Scientist: The target is a DinB-like domain-containing protein from Chitinophagaceae: MKQPYNLVYGDFYKHYVSLVQDKSVRKAIKKNTQDFLQLLDDIPASKIDYAYADGKWTIKQLVQHIIDAERVFSYRALRIARYDETHLAGFDENTWAERTDVSARGWKDMIREFRQLRKSNELMIDDFNIEQLNSTGTASNHPVSVAALCYIMAGHVQHHMNILKERYLSKK

The starting design is a 70-residue minibinder: GFEDLPPEEQAAVRRAMDALYAEYRRRQGRMSADTYAVIFARLAEDYRGAAKEEFYRLVTQVVAEHFRRH

Modelled complex:
């Protein structure tokens, strides 16, 4: 058992949760933020429009997806932590990517946006008590607890960090 | 499991899995846990009981394999 949290998540999210080893959700997210920001700082500006194959996202599109997903997962965490029983919608990441033009966005601004999102979300999560962290709601037609969403937020970023390292950056 | 389903339900589950794989191809393999959940909910809407449970189990295996392949 990773922590004394009530970890509820649909089986589809098991991969994300499995990527996070820390027994403290607060420590897990803070370390994940530090690691990802360091990785982003190490990416050469000349590579931000690179995709490793036709039909794959560029690095910039992938980072935009991470930013979008952070907003969705934190919104779910907030509502469920407020004991809101509304069934929360899923999102279609491909449709969102197709409807987003990242060419006009500054790379440094995107990094700053993620930093600010995580700073805000870390404060929100730090304020959650154990009852809020254990609260369960419904998102994307699956039950999920606030604590699980926190691990999913970190794991989703970790998954994409692994993809960046292995597929985008591994060959120089 | 799947083999315990009546033949008509086996065929329905196969059609649902075929639709999932078609969606995977249409998306060029760009899938996330949330995307699988949304697609499953849509494709499983008309399914009930053991067939729905088996479809869910098979999709769970696809999701696990997808992330293992990375």
């Amino acid at each position: 058992m990773k922590q004394p949290y009530n970890l509820v998540y649909g089986d589809f999210y098991k991969h994300y949760v499995s990527l996070v080893q820390d027994k403290s959700v607060r420590k897990a997210i803070k370390k994940n933020t530090q690691d990802f920001l360091q990785l982003l700082d190490d990416i050469p500006a000349s590579k931000i429009d690179y995709a490793y194959a036709d039909g794959k996202w560029t690095i910039k599109q992938l980072v935009q997806h991470i930013i979008d997903a952070e907003r969705v997962f934190s919104y779910r965490a907030l509502r469920i932590a407020r004991y809101d029983e509304t069934h929360l919608a899923g999102f279609d990441e491909n449709t969102w990517a197709e409807r987003t033009d990242v060419s006009a966005r500054g790379w440094k601004d995107m990094i700053r946006e993620f930093r600010q999102l995580r700073k805000s979300n870390e404060l929100m999560i730090d304020d959650f008590n154990i009852e809020q962290l254990n609260s369960t709601g419904t998102a994307s037609n699956h039950p999920v607890s606030v604590a699980a969403l926190c691990y999913i937020m970190a794991g989703h970023v970790q998954h994409h960090m692994n993809i960046l390292k292995e597929r985008y950056l591994s060959k120089k | 499991g799947f083999e315990d389903l009546p033949p008509e339900e086996q065929a329905a589950v196969r059609r649902a899995m075929d639709a999932l794989y078609a969606e995977y191809r249409r998306r060029q393999g760009r899938m996330s846990a949330d995307t699988y959940a949304v697609i499953f909910a849509r494709l499983a809407e008309d399914y009930r009981g053991a067939a729905k449970e088996e479809f869910y189990r098979l999709v769970t295996q696809v999701v696990a394999e997808h992330f293992r392949r990375h």

How does it sit?

Colleague: It has no reliable placement on the target. Every structure and outcome here is computed, and none has been checked by experiment.

Scientist: What about Asp34→Tyr in the binder's second helix, with Thr60→Trp in its third?

Colleague: Neither old residue has a known contact. The modelled interface deteriorates, and with the mutant also unplaced, contacts can't say why.

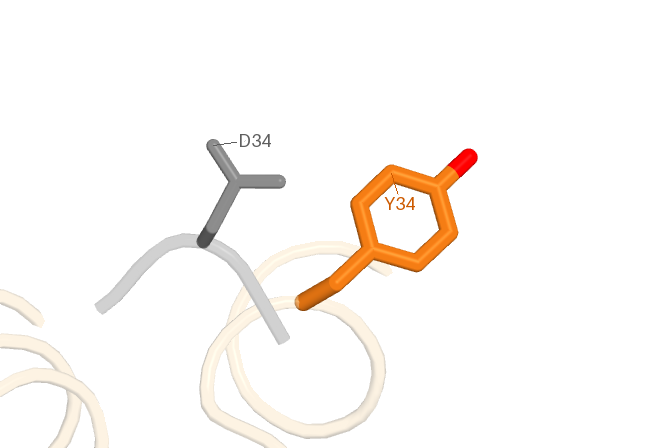
Asp34→Tyr, with the old binder overlaid on the new pose and no target residue nearby; close-ups show old side chains gray, new ones orange and target residues blue. The close-ups each come from a single predicted structure, whose polar contacts are dashed; the description keeps to bonds found in a majority of the models.

Scientist: And Arg30→Ala in the binder's loop, with Val38→Ser in the second helix?

Colleague: Again there are no established partners. It's a predicted loss, and these smaller side chains leave the placement uncertain.

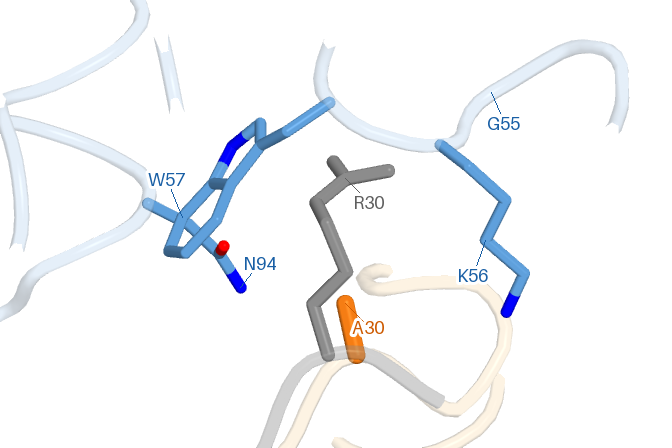
Arg30→Ala near target Gly55, Lys56, Trp57 and Asn94.

Scientist: Gln28→Val in the loop, plus Ala33→Tyr in the second helix?

Colleague: Their starting contacts are unknown too. The predicted effect is negative, with no dependable pose to interpret.

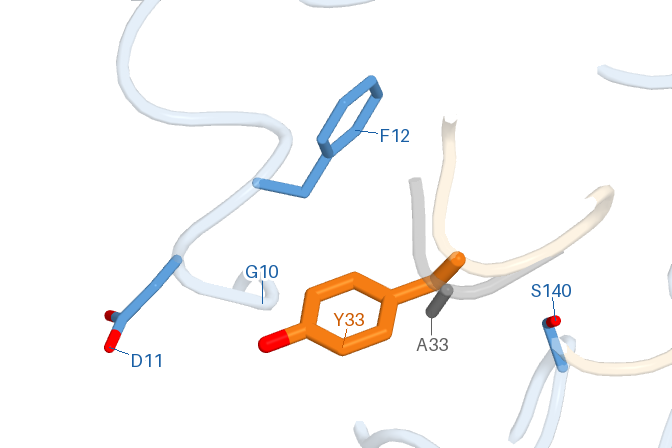
Ala33→Tyr near target Gly10, Asp11, Phe12 and Ser140, with the old binder overlaid on the new pose.

Scientist: What does Asp34→Glu do alone?

Colleague: Asp34 has no defined partner. The modelled interface improves, and the binder now docks convincingly. Glu34 forms a salt bridge with target Arg76, hydrogen-bonds to Tyr13, Ser140 and the Phe91 backbone, and rests against Phe91. Its extra methylene probably brings the carboxylate within reach of these groups. This mutant becomes the parent, the design that further edits build on.

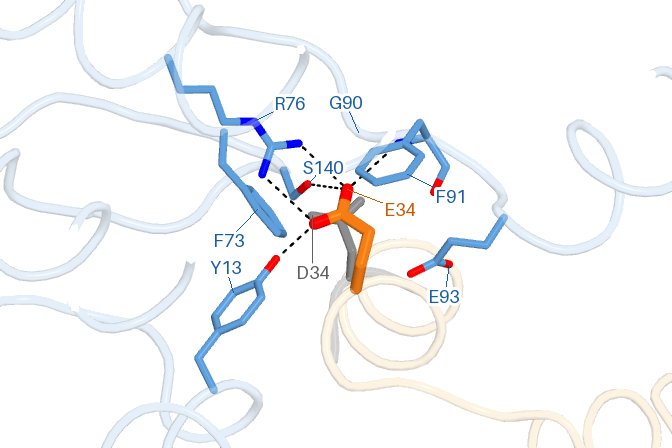
Asp34→Glu among target Tyr13, Arg76, Phe91 and Ser140.

Scientist: How about Ser32→Gly in the loop, with Thr60→Asn?

Colleague: Ser32 hydrogen-bonds to target Glu93, and Thr60 lies against Asp11 and Phe12. The pair gives a predicted gain, and both are kept. Gly32 only grazes Tyr16 and Glu93, while Asn60 retains Phe12. Binder Arg27 gains a hydrogen bond to target Asn94, and the binder's Thr35 backbone gains one to Glu93. Glycine may let the loop settle closer, though neither edit is isolated.

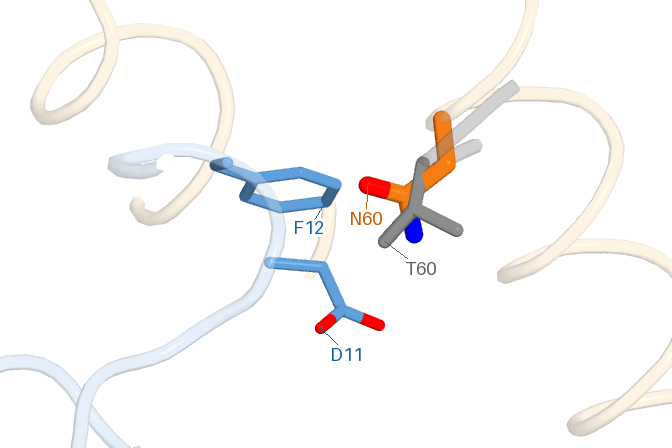
Thr60→Asn beside target Asp11 and Phe12.

Scientist: Suppose Arg27→Lys, in the first helix, comes with Glu34→Tyr.

Colleague: Arg27 pairs with target Asp92 and hydrogen-bonds to Asn94, while Glu34 holds its network around Arg76. The predicted loss is large, and the binder no longer docks reliably. Lysine preserves a charge but tyrosine removes one, so I suspect position 34.

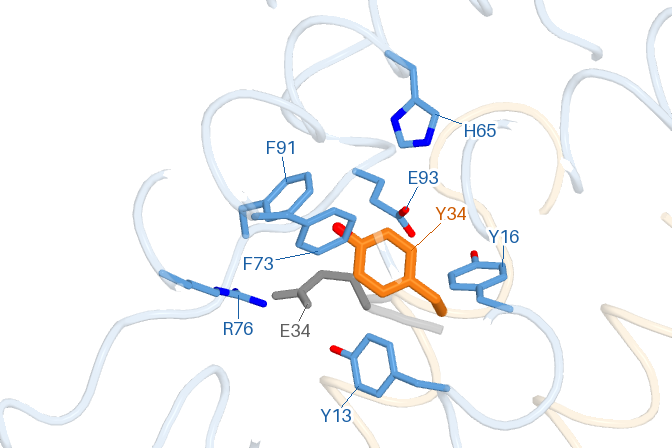
Glu34→Tyr overlaid on the earlier pose, near target Tyr13, Arg76 and Phe91.

Scientist: And Glu34→Tyr with His70→Gln, at the binder's tail?

Colleague: Glu34 has that same network, whereas His70 just brushes target Glu166 and Arg167. The modelled interface deteriorates sharply, again without a settled pose. The shared tyrosine is the likely cause, being bulky and unable to form the salt bridge.

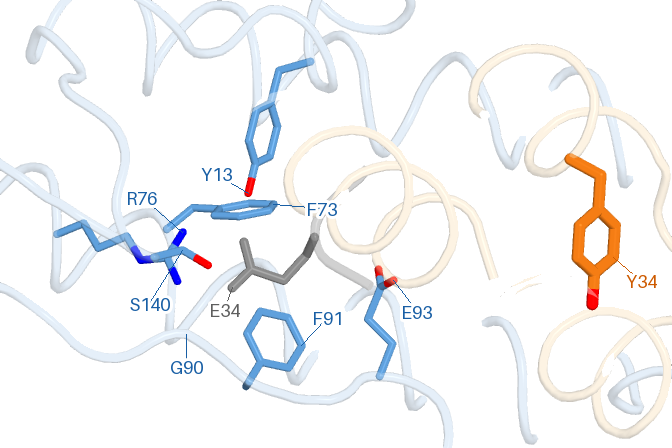
Glu34→Tyr overlaid on the earlier pose, among target Tyr13, Arg76, Phe91 and Ser140.

Scientist: What about Tyr36→Phe and Ala41→Ser, both in the second helix?

Colleague: Tyr36 leans on target Phe12, and Ala41 on Asn141. The predicted effect is positive, so both join the parent. Phe36 still meets Phe12, Ser41 hydrogen-bonds to Asn141, and binder Thr35 adds a bond to the target's Glu93 backbone. Each edit plausibly matches its neighbour, nonpolar ring to ring and hydroxyl to amide, but the credit can't be divided.

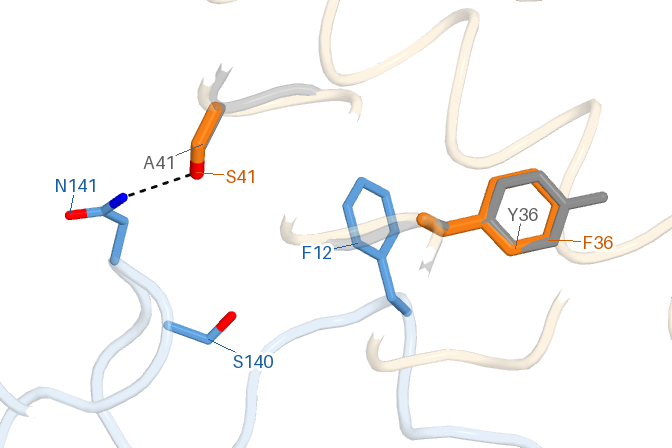
Ala41→Ser and Tyr36→Phe with target Phe12, Ser140 and Asn141.

Scientist: Arg30→Ile together with Ala37→Gly?

Colleague: Arg30 lies against target Trp57, with its backbone bonded to Asn94, and Ala37 sits on Phe12. There's a large predicted loss. Ile30 keeps the backbone bond but shifts to Lys56, and Gly37 scarcely reaches Phe12 or Ser140. Glycine gives up a packing methyl and tends to loosen helices, although either edit could be responsible.

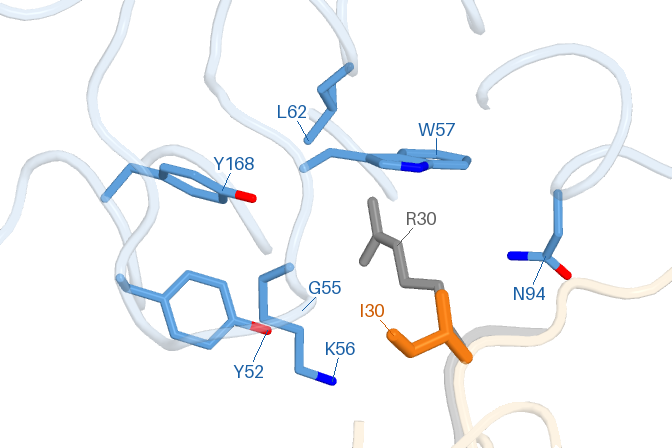
Arg30→Ile near target Gly55, Lys56, Trp57 and Asn94.

Scientist: And Arg30→Gln, with Phe67→Tyr in the third helix?

Colleague: Arg30 has the same partners, and Phe67 nestles against target His15, Tyr16 and His159. The modelled interface deteriorates. Tyr67 keeps those neighbours, but Gln30 only skims Gly55, Lys56, Trp57 and Asn94. Binder Phe40 and Ser41 gain contacts, while Thr35 loses its bond to the target's Glu93 backbone and Val38 leaves Phe91. Arginine's reach may matter, though the tyrosine could contribute.

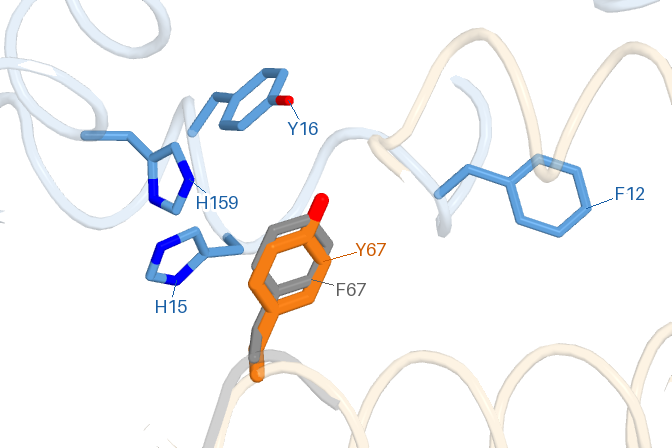
Phe67→Tyr beside target Phe12, His15, Tyr16 and His159.

Scientist: What happens with Glu34→Arg alone?

Colleague: Glu34 links target Arg76, Tyr13, Ser140 and Phe91. The predicted effect is strongly negative, and no trustworthy pose remains. A longer, positive side chain would face Arg76, probably replacing attraction with repulsion.

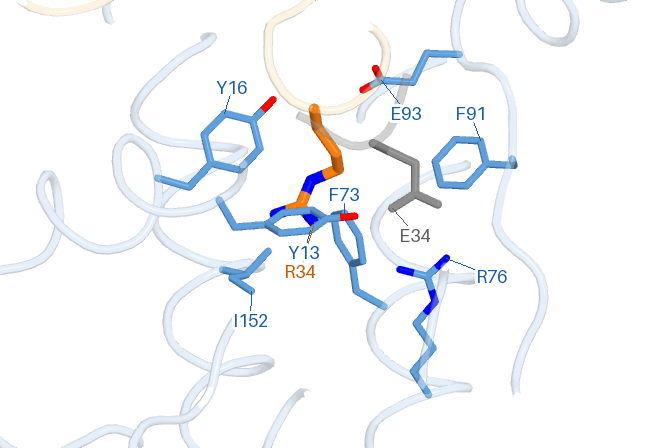
Glu34→Arg overlaid on the earlier pose, near target Tyr13, Arg76 and Phe91.

Scientist: And Gly32→Ala?

Colleague: Gly32 now hydrogen-bonds through its backbone to target Glu93. Adding that methyl brings a large predicted loss and leaves the binder unplaced. The loop may need a shape that glycine adopts easily. Serine allowed docking in an earlier parent, so crowding alone is an incomplete explanation.

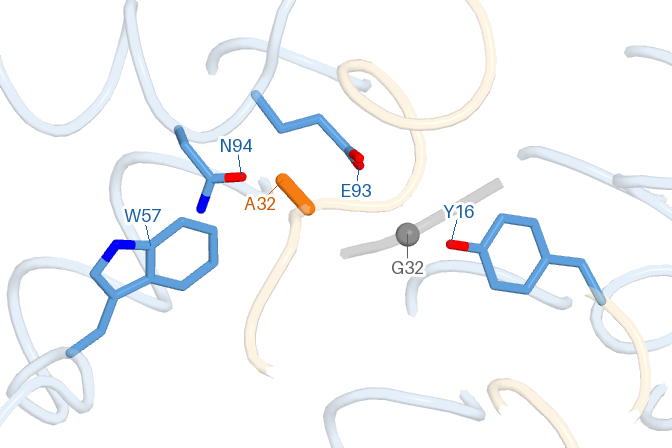
Gly32→Ala overlaid on the earlier pose, near target Tyr16, Trp57, Glu93 and Asn94.

Scientist: How does Ala33→Gly fare with Phe67→Tyr?

Colleague: Ala33 tucks against target Phe12, Tyr13 and Tyr16, with a backbone bond to Tyr16. Phe67 meets His15, Tyr16 and His159. The modelled interface deteriorates severely, and docking becomes uncertain. Tyr67 was compatible with a pose before, so I suspect the loss of alanine's methyl among those rings.

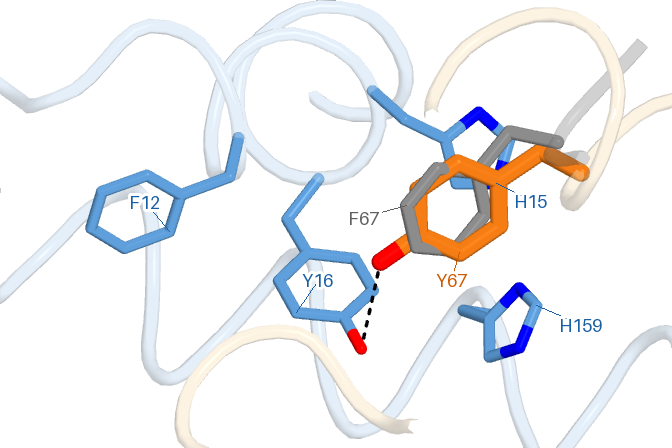
Phe67→Tyr with target Phe12, His15, Tyr16 and His159.

Scientist: What about His70→Asn?

Colleague: His70 has only glancing contact with target Glu166 and Arg167. The predicted effect is about neutral, and the parent stays. Asn70 grazes His159 and Arg167. Elsewhere, binder Ser41 gains packing against Asn141, and Gln28 loses a backbone bond to Lys56. The tail seems to contribute little.

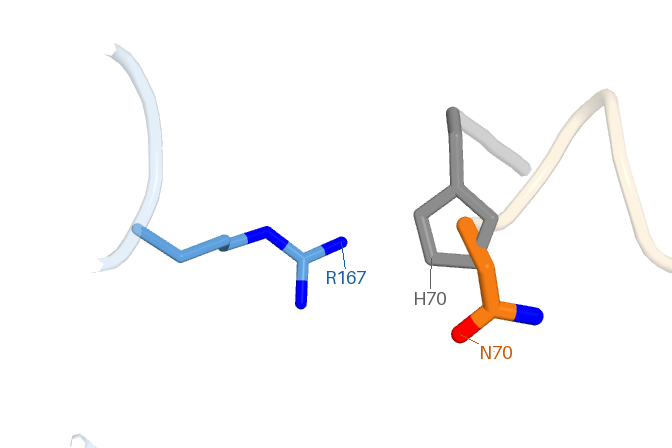
His70→Asn near target Arg167.

Scientist: Gln28→Gly, with the reversal Asn60→Thr?

Colleague: Gln28 has that backbone bond to target Lys56, and Asn60 now touches Asp11 and Phe12. This is a predicted gain, and both edits carry forward. Gly28 hardly meets Lys56, Thr60 keeps both neighbours, and binder Phe40 and Ser41 settle against His142 and Asn141. A more flexible loop might seat the second helix better, but threonine could matter too.

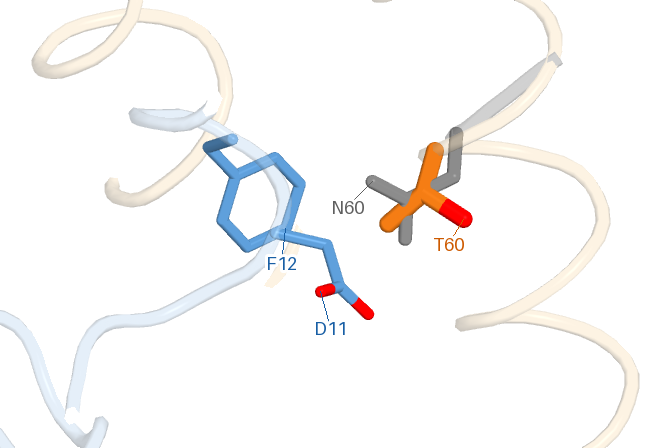
Asn60→Thr beside target Asp11 and Phe12.

Scientist: And Met31→Phe in the loop, with Glu34→Met?

Colleague: Met31 only brushes target Asn94, while Glu34 maintains its network around Arg76. The predicted loss is large, with no dependable placement. Methionine has roughly glutamate's length but lacks its carboxylate, suggesting that filling the space isn't enough. Phe31 may share the blame.

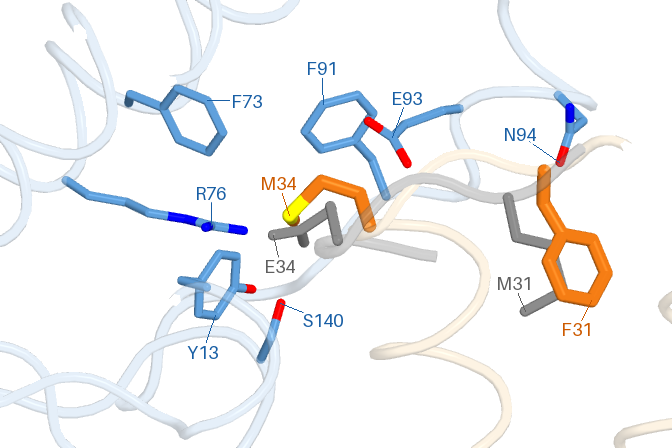
Glu34→Met and Met31→Phe overlaid on the earlier pose, near target Tyr13, Arg76, Phe91 and Asn94.

Scientist: What does Tyr47→Phe do, in the loop after the second helix?

Colleague: Tyr47 makes no consistent contact with the target. The modelled interface improves, and the edit is kept. Phe47 makes none either, so contacts don't explain the gain.

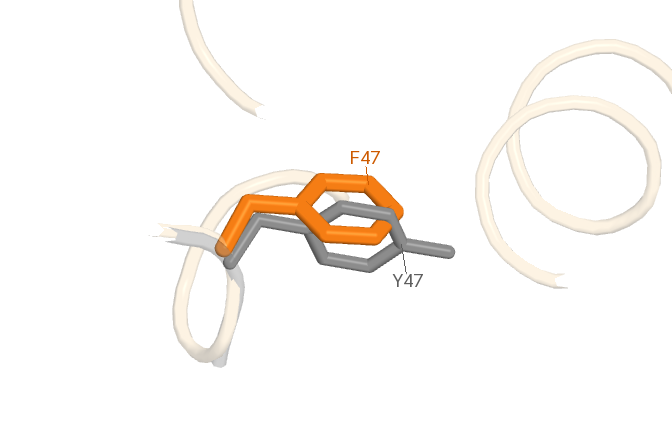
Tyr47→Phe, with no target residue close enough to draw.

Scientist: And Phe67→Trp?

Colleague: Phe67 still rests against target His15, Tyr16 and His159. The predicted effect is negative. Trp67 keeps those partners, but target Phe12 gains contact with binder Val59 and loses it with Thr60. The larger ring may nudge the third helix.

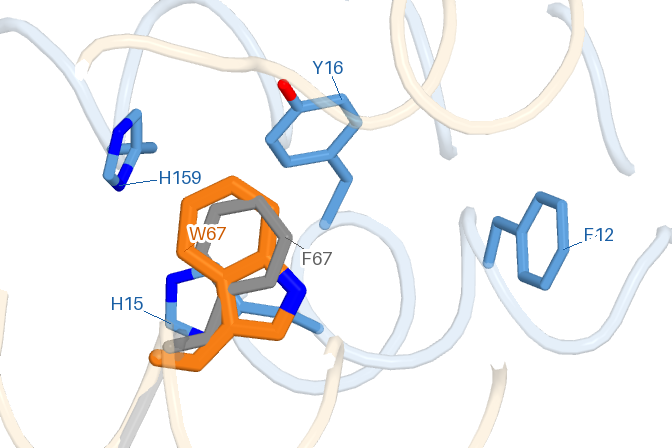
Phe67→Trp among target Phe12, His15, Tyr16 and His159.

Scientist: Which design comes out best overall?

Colleague: The parent carrying Gln28→Gly, Ser32→Gly, Asp34→Glu, Tyr36→Phe, Ala41→Ser and Tyr47→Phe. It has a confident modelled interface and a large predicted gain over the start.

Its sequence is: GFEDLPPEEQAAVRRAMDALYAEYRRRGGRMGAETFAVIFSRLAEDFRGAAKEEFYRLVTQVVAEHFRRH

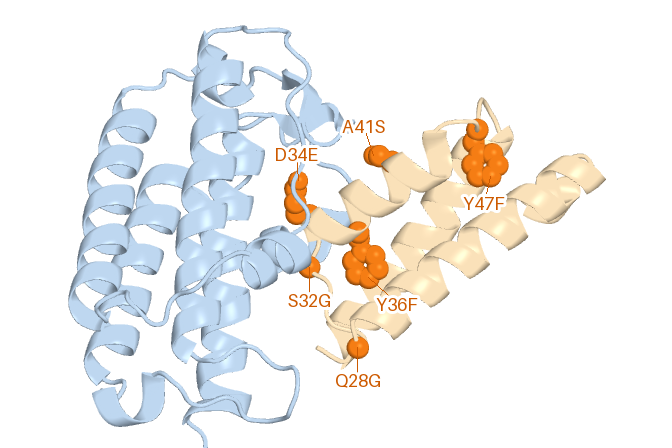
The final complex, with the target pale blue, the binder pale orange and side chains that differ from the start as orange spheres.

Scientist: So what does this target want from a binder?

Colleague: Above all, the predictions favor glutamate at binder position 34, reaching target Arg76, Tyr13, Ser140 and the Phe91 backbone. Beside it they favor Gly32 and a small nonpolar Ala33, with Gly32 and Thr35 hydrogen-bonding to target Glu93.

They also favor covering target Phe12 with mostly nonpolar side chains: binder Ala33, Phe36, Ala37, Phe40, Tyr56, Thr60 and Val63. Binder Val38 meets target Phe91, and Phe67 suits the His15, Tyr16 and His159 patch. On the polar side, binder Arg27 pairs with Asp92, Arg30 bonds to Gly55 and Asn94, Tyr56 bonds to Asp11, and Ser41 lies against Asn141.

The predictions argue against shortening the acid at 34 or reversing its charge, and against alanine at 32 or tryptophan at 67. On weaker evidence from paired edits, they also disfavor neutral residues at 34, glycine at 33 or 37, and replacing Arg30.